A binder to this site on the DNA polymerase beta domain protein region from Ktedonobacterales faces a largely helical surface where nonpolar side chains lie among acidic and basic ones. The chemical problem is to cover the former without stranding the latter away from water. The binder here was a nanobody, and both chains are numbered sequentially, with no antibody numbering scheme. All structures and binding changes were computed, and none was measured.

Target: MHERGMNVPRGNARTDVSHIAHKVIAEYRRIGGFAFGYGQGSVFVGFSQDSDLDINLVWERACPPQRSERPVVLLCDSGHEPVQFDEASLALDKLWVDGRQVDVVHHSRKTFDNWLEHIHRGDGWQESVWPLPLFAVSGFFYGVLLDDAHGDGALAHAALALFPDALIHKTHEALARNFPF

Starting nanobody: QVQLQESGGGLVQAGGSLKLSCTASGLTSDRAVMGWFRQIARKKREFVASIDVRNGVTNYLDSVKGRFIISRDDAKNTLYLQMNSLKPEDTAVYYCAALALYDDDDEYRFRRYWGQGTQVTVSS

Structure prediction before any mutation:
Amino acid sequence: MHERGMNVPRGNARTDVSHIAHKVIAEYRRIGGFAFGYGQGSVFVGFSQDSDLDINLVWERACPPQRSERPVVLLCDSGHEPVQFDEASLALDKLWVDGRQVDVVHHSRKTFDNWLEHIHRGDGWQESVWPLPLFAVSGFFYGVLLDDAHGDGALAHAALALFPDALIHKTHEALARNFPF
Amino acid sequence: QVQLQESGGGLVQAGGSLKLSCTASGLTSDRAVMGWFRQIARKKREFVASIDVRNGVTNYLDSVKGRFIISRDDAKNTLYLQMNSLKPEDTAVYYCAALALYDDDDEYRFRRYWGQGTQVTVSS
Repeated sequence: MHERGMNVPRGNARTDVSHIAHKVIAEYRRIGGFAFGYGQGSVFVGFSQDSDLDINLVWERACPPQRSERPVVLLCDSGHEPVQFDEASLALDKLWVDGRQVDVVHHSRKTFDNWLEHIHRGDGWQESVWPLPLFAVSGFFYGVLLDDAHGDGALAHAALALFPDALIHKTHEALARNFPF
Repeated sequence: QVQLQESGGGLVQAGGSLKLSCTASGLTSDRAVMGWFRQIARKKREFVASIDVRNGVTNYLDSVKGRFIISRDDAKNTLYLQMNSLKPEDTAVYYCAALALYDDDDEYRFRRYWGQGTQVTVSS
């Protein structure tokens, strides 16, 4: 097994996760128009066994950076092939960085703000809307803000923190509908 | 055009008090969150306090809770931060910020506004 692939406990390896996340974000932000980045999913909340790191980057551009702009070849470990998925609703890079699988999902600020708007309005949260803005916002709110030099991510988080009852109610409705217990 | 203008920064001794003001000219939405952030050079902006413009609900950074009080004068469209029991660790540039929702468009839009900052220096 490669030295970087040894079984490091992911729940207790926040320093390694932070290092990889900063390395990844440092290269992407060179493109220009970067707003902020955050980590989400089971690794960042402690449920992961060794699954992928899910990093989300938000851009002040009308669209996320195009495939050719994204530094996937530079970032990806030798011996691994980066994979890019670019669809109307998804801009995703799947990489290996320092022995870890990393998914980098890209959003325009408009897309991110649309999620906030749905939370604020209390509409459009039904299961038939994909991706579900409630799950996207919950991933941001309960995730880890990784790079936010201008404070726009912290400002969005501060706004969401003032409406905890609305977020809690919508999360419970979505969980009950999609994951009955 | 919305502009946020901070004032009230300065030099104060540890244990002292200071009151910051932020005038929000042009901010017409009553559906906004306003707040104070602070920044030491080359570090990220740190959340300090926020207030919902409509319902007055507030939130604070744990390390300032009980010492700092955020408030707003609706008539003057002015945000305040009363800072008491100041510590050297509170030394920073303080920024006023607003996240406002405007609903007079066909699309709802969040707008982000940042002031230019005011220096607060707490001497030991």

## Design 1: L99F+E107D

The CDR3 swaps L99F+E107D gave a predicted loss against the starting nanobody, which remained the working design. Binder L99 had rested against target L155, while E107 only grazed target E117. The variant could not be placed reliably, so crowding by the phenylalanine is only a possibility.

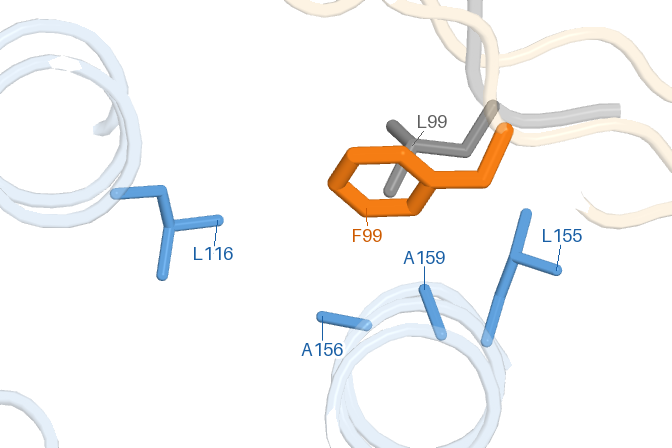
L99F is shown near target L116, L155, A156 and A159, with the old side chain gray, the new one orange and target residues blue. Throughout, dashed lines are the polar contacts of just the one model drawn; some don't hold up in repeat predictions, and the text doesn't count them.

## Design 2: I51L+R112Y

With I51L+R112Y, predicted affinity rose sharply, and this became the working design. In CDR3, binder R112 had formed a salt bridge with target D113 but lay close to the like charge of target R109. Y112 hydrogen-bonded to D113 and packed against target R109, D113, D152 and L155, plausibly keeping a polar partner while shedding the repulsion. Binder E107 also gained a salt bridge with target K110. CDR2 position 51 only brushed target L162 before and after, making the tyrosine the likelier contributor, though it was not tested alone.

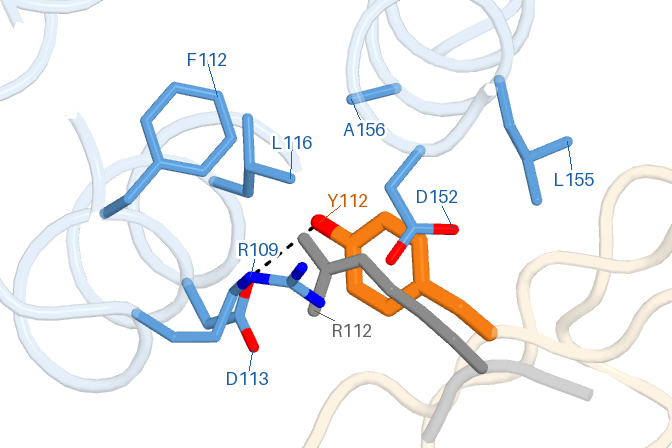
R112Y is shown with target R109, D113, D152 and L155.

## Design 3: D52F

D52F, in CDR2, was predicted to be severely damaging and was dropped. In the working design, binder D52 made only marginal contact with target L162. The phenylalanine variant yielded no dependable model of the complex, leaving the loss unexplained.

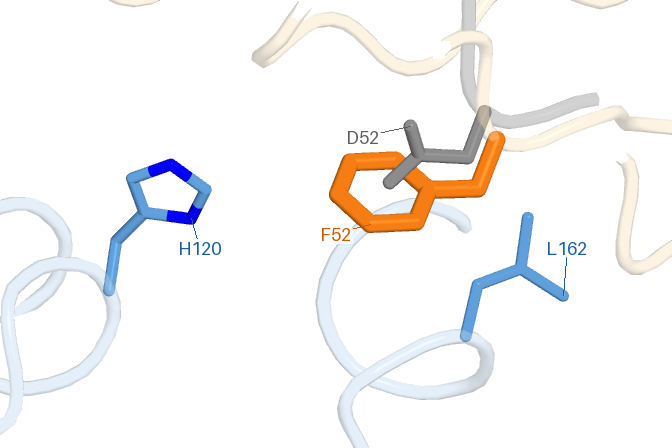
D52F is shown with target H120 and L162.

## Design 4: V33L+S50V

Predicted affinity fell with V33L+S50V, and neither swap was kept. In CDR1, L33 met target A159 and L162 as valine had, while in CDR2, V50 packed against L162, which serine had only skimmed. However, binder E107 lost its salt bridge and binder Y108 lost contact with target D113. The added bulk may have shifted the binder.

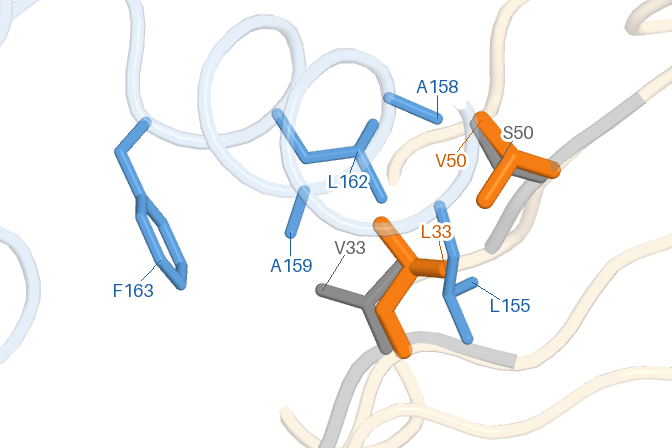
V33L and S50V are shown with target A158, A159 and L162.

## Design 5: D52Y

D52Y produced a predicted gain and joined the working design. Where aspartate had hardly reached the target, binder Y52 packed against target L162 and hydrogen-bonded to target H120. Binder R31 and N59 gained contacts with H120 and L162, respectively, although the E107 salt bridge and the Y108 contact with target D113 disappeared. Since phenylalanine had fared badly here, the hydroxyl probably mattered, giving the ring a polar anchor.

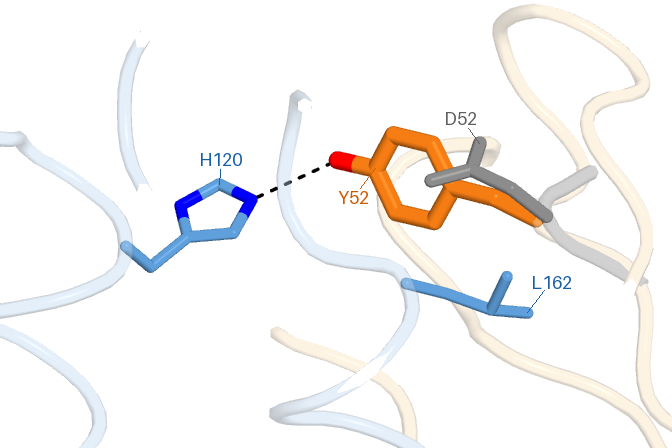
D52Y is shown with target H120 and L162.

## Design 6: R109H+Y112S

A large predicted loss followed the CDR3 swaps R109H+Y112S, which were discarded. Binder R109 had lacked a stable contact, whereas H109 lay against target K110, and binder E107 regained its salt bridge. S112 hydrogen-bonded to target R109 but gave up the tyrosine's packing and its bond to target D113. Losing the ring's coverage was the likelier cause.

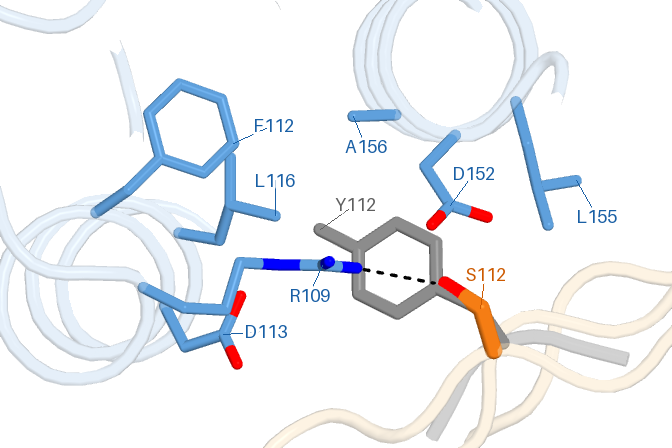
Y112S is shown with target R109, D113, D152 and L155.

## Design 7: R31F+V33G

The CDR1 pair R31F+V33G lowered predicted affinity steeply and was set aside. Binder F31 preserved the arginine's contact with target H120. V33 had fitted against target A159, L162 and F163, but glycine scarcely reached L162, and binder N59 and F110 each lost a contact in that patch. Removing the valine side chain may have left a gap.

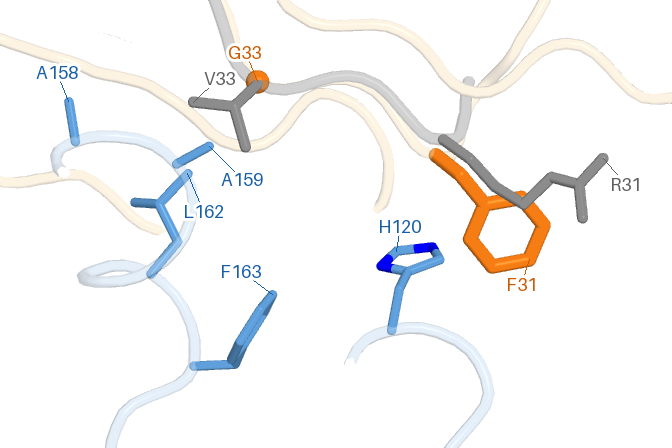
V33G and R31F are shown with target H120, A159, L162 and F163.

## Design 8: V57E+Y108E

V57E+Y108E was predicted to be advantageous, and both swaps were carried forward. In CDR3, binder Y108 had lain against target E117, whereas E108 formed a salt bridge with target R121. Binder F110 gained a backbone hydrogen bond to E117, and framework F37 and R45 added packing, although Y112 lost contact with target R109. In CDR2, position 57 traded a faint contact with target L162 for a negative charge near target D165. The salt bridge and added contacts may have outweighed that repulsion.

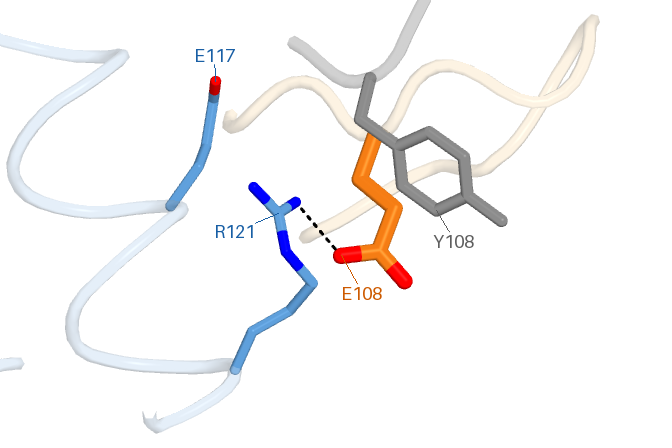
Y108E is shown with target E117 and R121.

## Design 9: R109L+Y112L

R109L+Y112L brought a large predicted loss and was not retained. Binder R109 had sat near the like charge of target K110, while Y112 had bonded to target D113 and covered D152 and L155. Leucine cannot supply that hydrogen bond, but without a trustworthy binding geometry the cause remained uncertain.

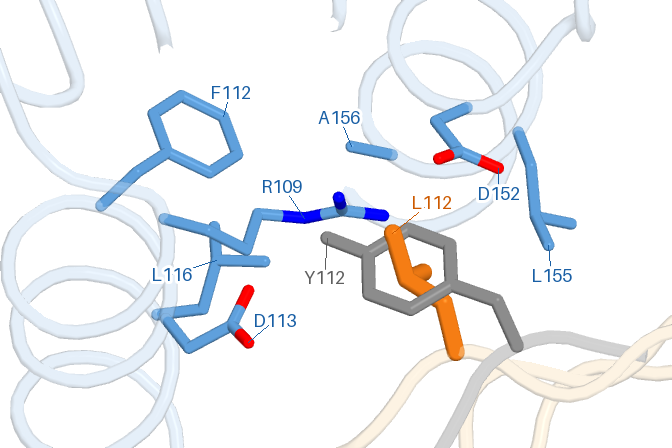
Y112L is shown with target D113, D152 and L155.

## Design 10: F110H

The CDR3 swap F110H was predicted to be damaging, so phenylalanine stayed. Binder F110 had packed against target L116, E117, H120 and F163, whereas histidine held no persistent contact. Framework F37, K44 and R45 also lost interactions, despite added packing by Y52 and Y112. The smaller, more polar ring apparently suited this partly hydrophobic patch less well.

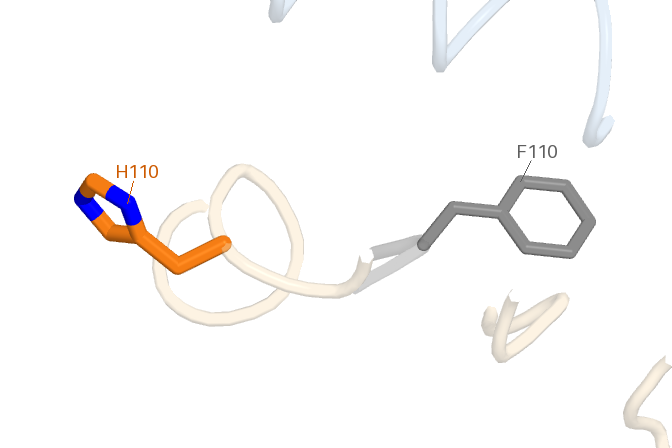
F110H is shown with the old binder laid onto the new pose and no target residue close enough to draw.

## Design 11: A97Y+R109Y

Predicted affinity fell sharply with the CDR3 swaps A97Y+R109Y, and the working design stood. Binder A97 had sat directly against target L155, and R109 near target K110. Tyrosine may have been too large for position 97, but no credible complex emerged and the two effects could not be separated.

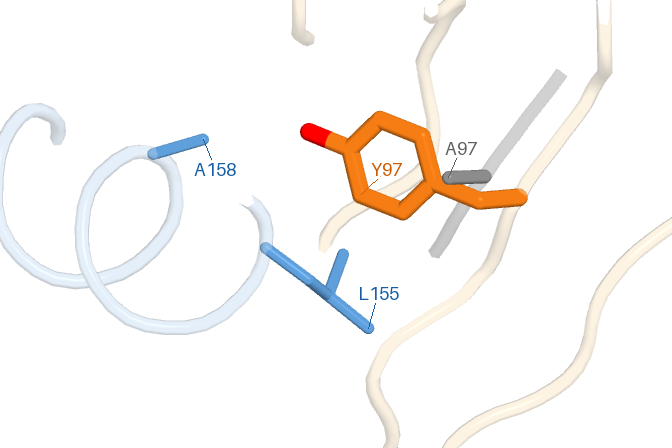
A97Y is shown with target L155 and A158.

## Design 12: Y52N

Y52N gave a predicted loss and was dropped. Binder Y52 had bonded to target H120 and packed against L162 and P164. Asparagine only grazed target L162 and F163, and binder F37 lost contact with target A158. Alongside the aspartate and phenylalanine results, this suggested that the position benefited from a ring and a polar tip together.

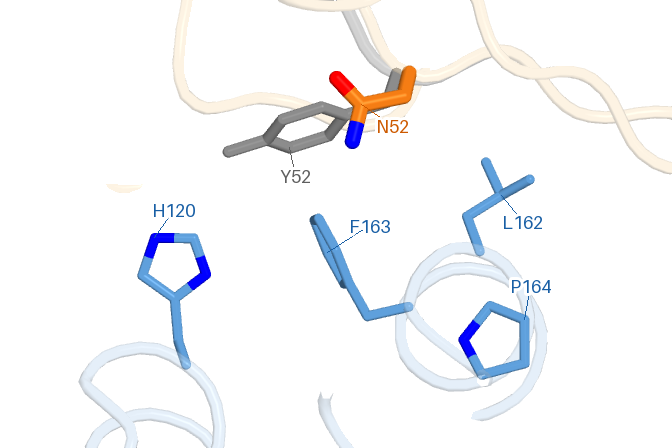
Y52N is shown with target H120, L162, F163 and P164.

## Design 13: A97S

A97S was predicted to be tolerated, with essentially no change, and alanine was retained. Binder S97 kept the contact with target L155, although framework F37 and R45 lost some packing. Serine was presumably small enough to fit the same space.

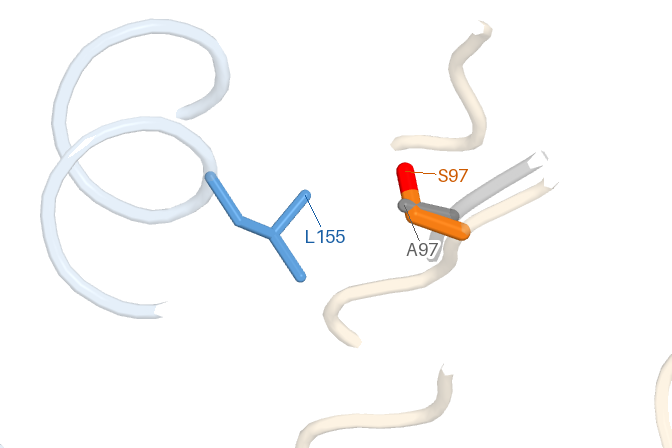
A97S is shown with target L155.

## Design 14: L51E+L99V

L51E+L99V was predicted to be highly damaging, and both leucines stayed. Binder L99 had spanned target L155 and A159, but the shorter valine reached only L155, and binder F37, R45 and Y52 lost contacts. Position 51 remained at the fringe of target L162, though a charge there could have disturbed the nanobody's own packing. Either swap might have been responsible.

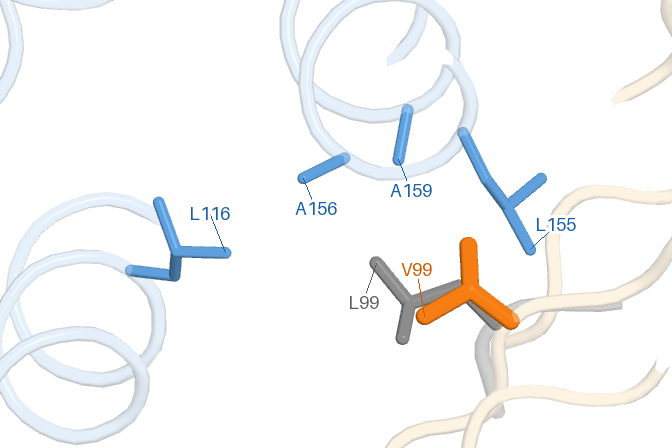
L99V is shown with target L155 and A159.

## Design 15: E57K+F110W

E57K+F110W left predicted affinity about level and was not adopted. Binder K57 replaced the repulsion from target D165 with a salt bridge and packed against target L162. W110 kept the phenylalanine's packing partners and added target D113, but lost the backbone hydrogen bond to target E117. Binder E108 moved near the like charge of E117, and R45 and L99 each lost a contact. These changes may have cancelled out.

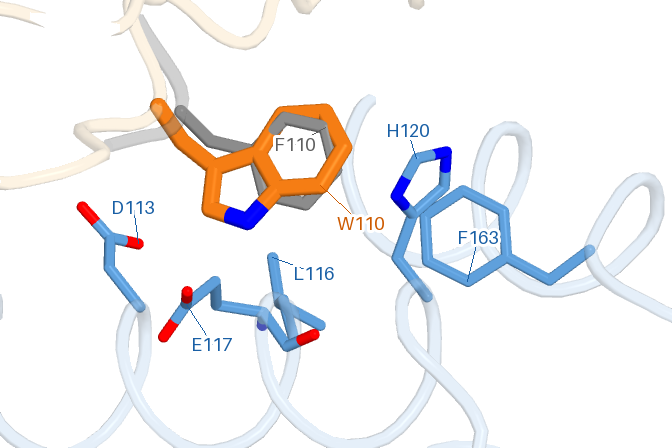
F110W is shown with target D113, L116, E117, H120 and F163.

## The resulting nanobody

Design 8 was the best overall. It carried I51L+D52Y+V57E+Y108E+R112Y and showed a large predicted gain over the start, with a confidently modelled interface.

Final nanobody: QVQLQESGGGLVQAGGSLKLSCTASGLTSDRAVMGWFRQIARKKREFVASLYVRNGETNYLDSVKGRFIISRDDAKNTLYLQMNSLKPEDTAVYYCAALALYDDDDEERFRYYWGQGTQVTVSS

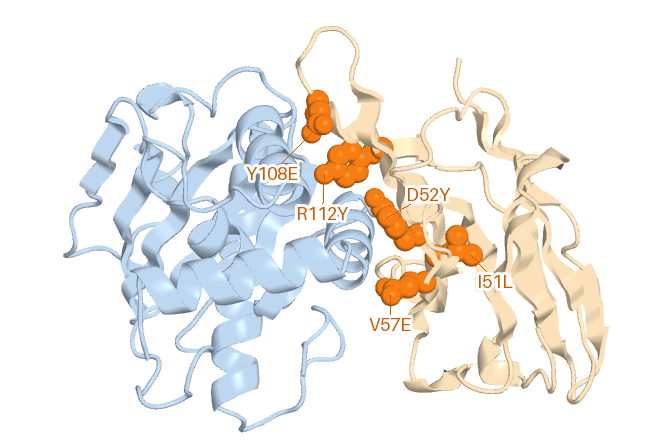
The final complex is shown with the target pale blue, the binder pale orange and side chains that differ from the start as orange spheres.

## What the target wants

The predictions favored close nonpolar packing over target L155, A158, A159 and L162. The binder supplied it through V33, L99, a small residue at 97 (alanine or serine), and framework F37, F47 and W114.

They also favored aromatic side chains where nonpolar and polar target residues meet. Binder Y52 and Y112 each combined packing with a hydrogen bond, to target H120 and D113 respectively. Position 110 suited phenylalanine, and possibly tryptophan, against target L116 and F163. At the edge, the predictions supported binder E108 opposite target R121, though only as part of a paired swap, and showed no clear charge preference at 57.

The predictions argued against phenylalanine or short polar residues at binder position 52 and histidine at 110. Less certainly, because these swaps came in pairs, they disfavored resizing V33 or L99, adding bulk at 97, and replacing Y112 with serine or leucine.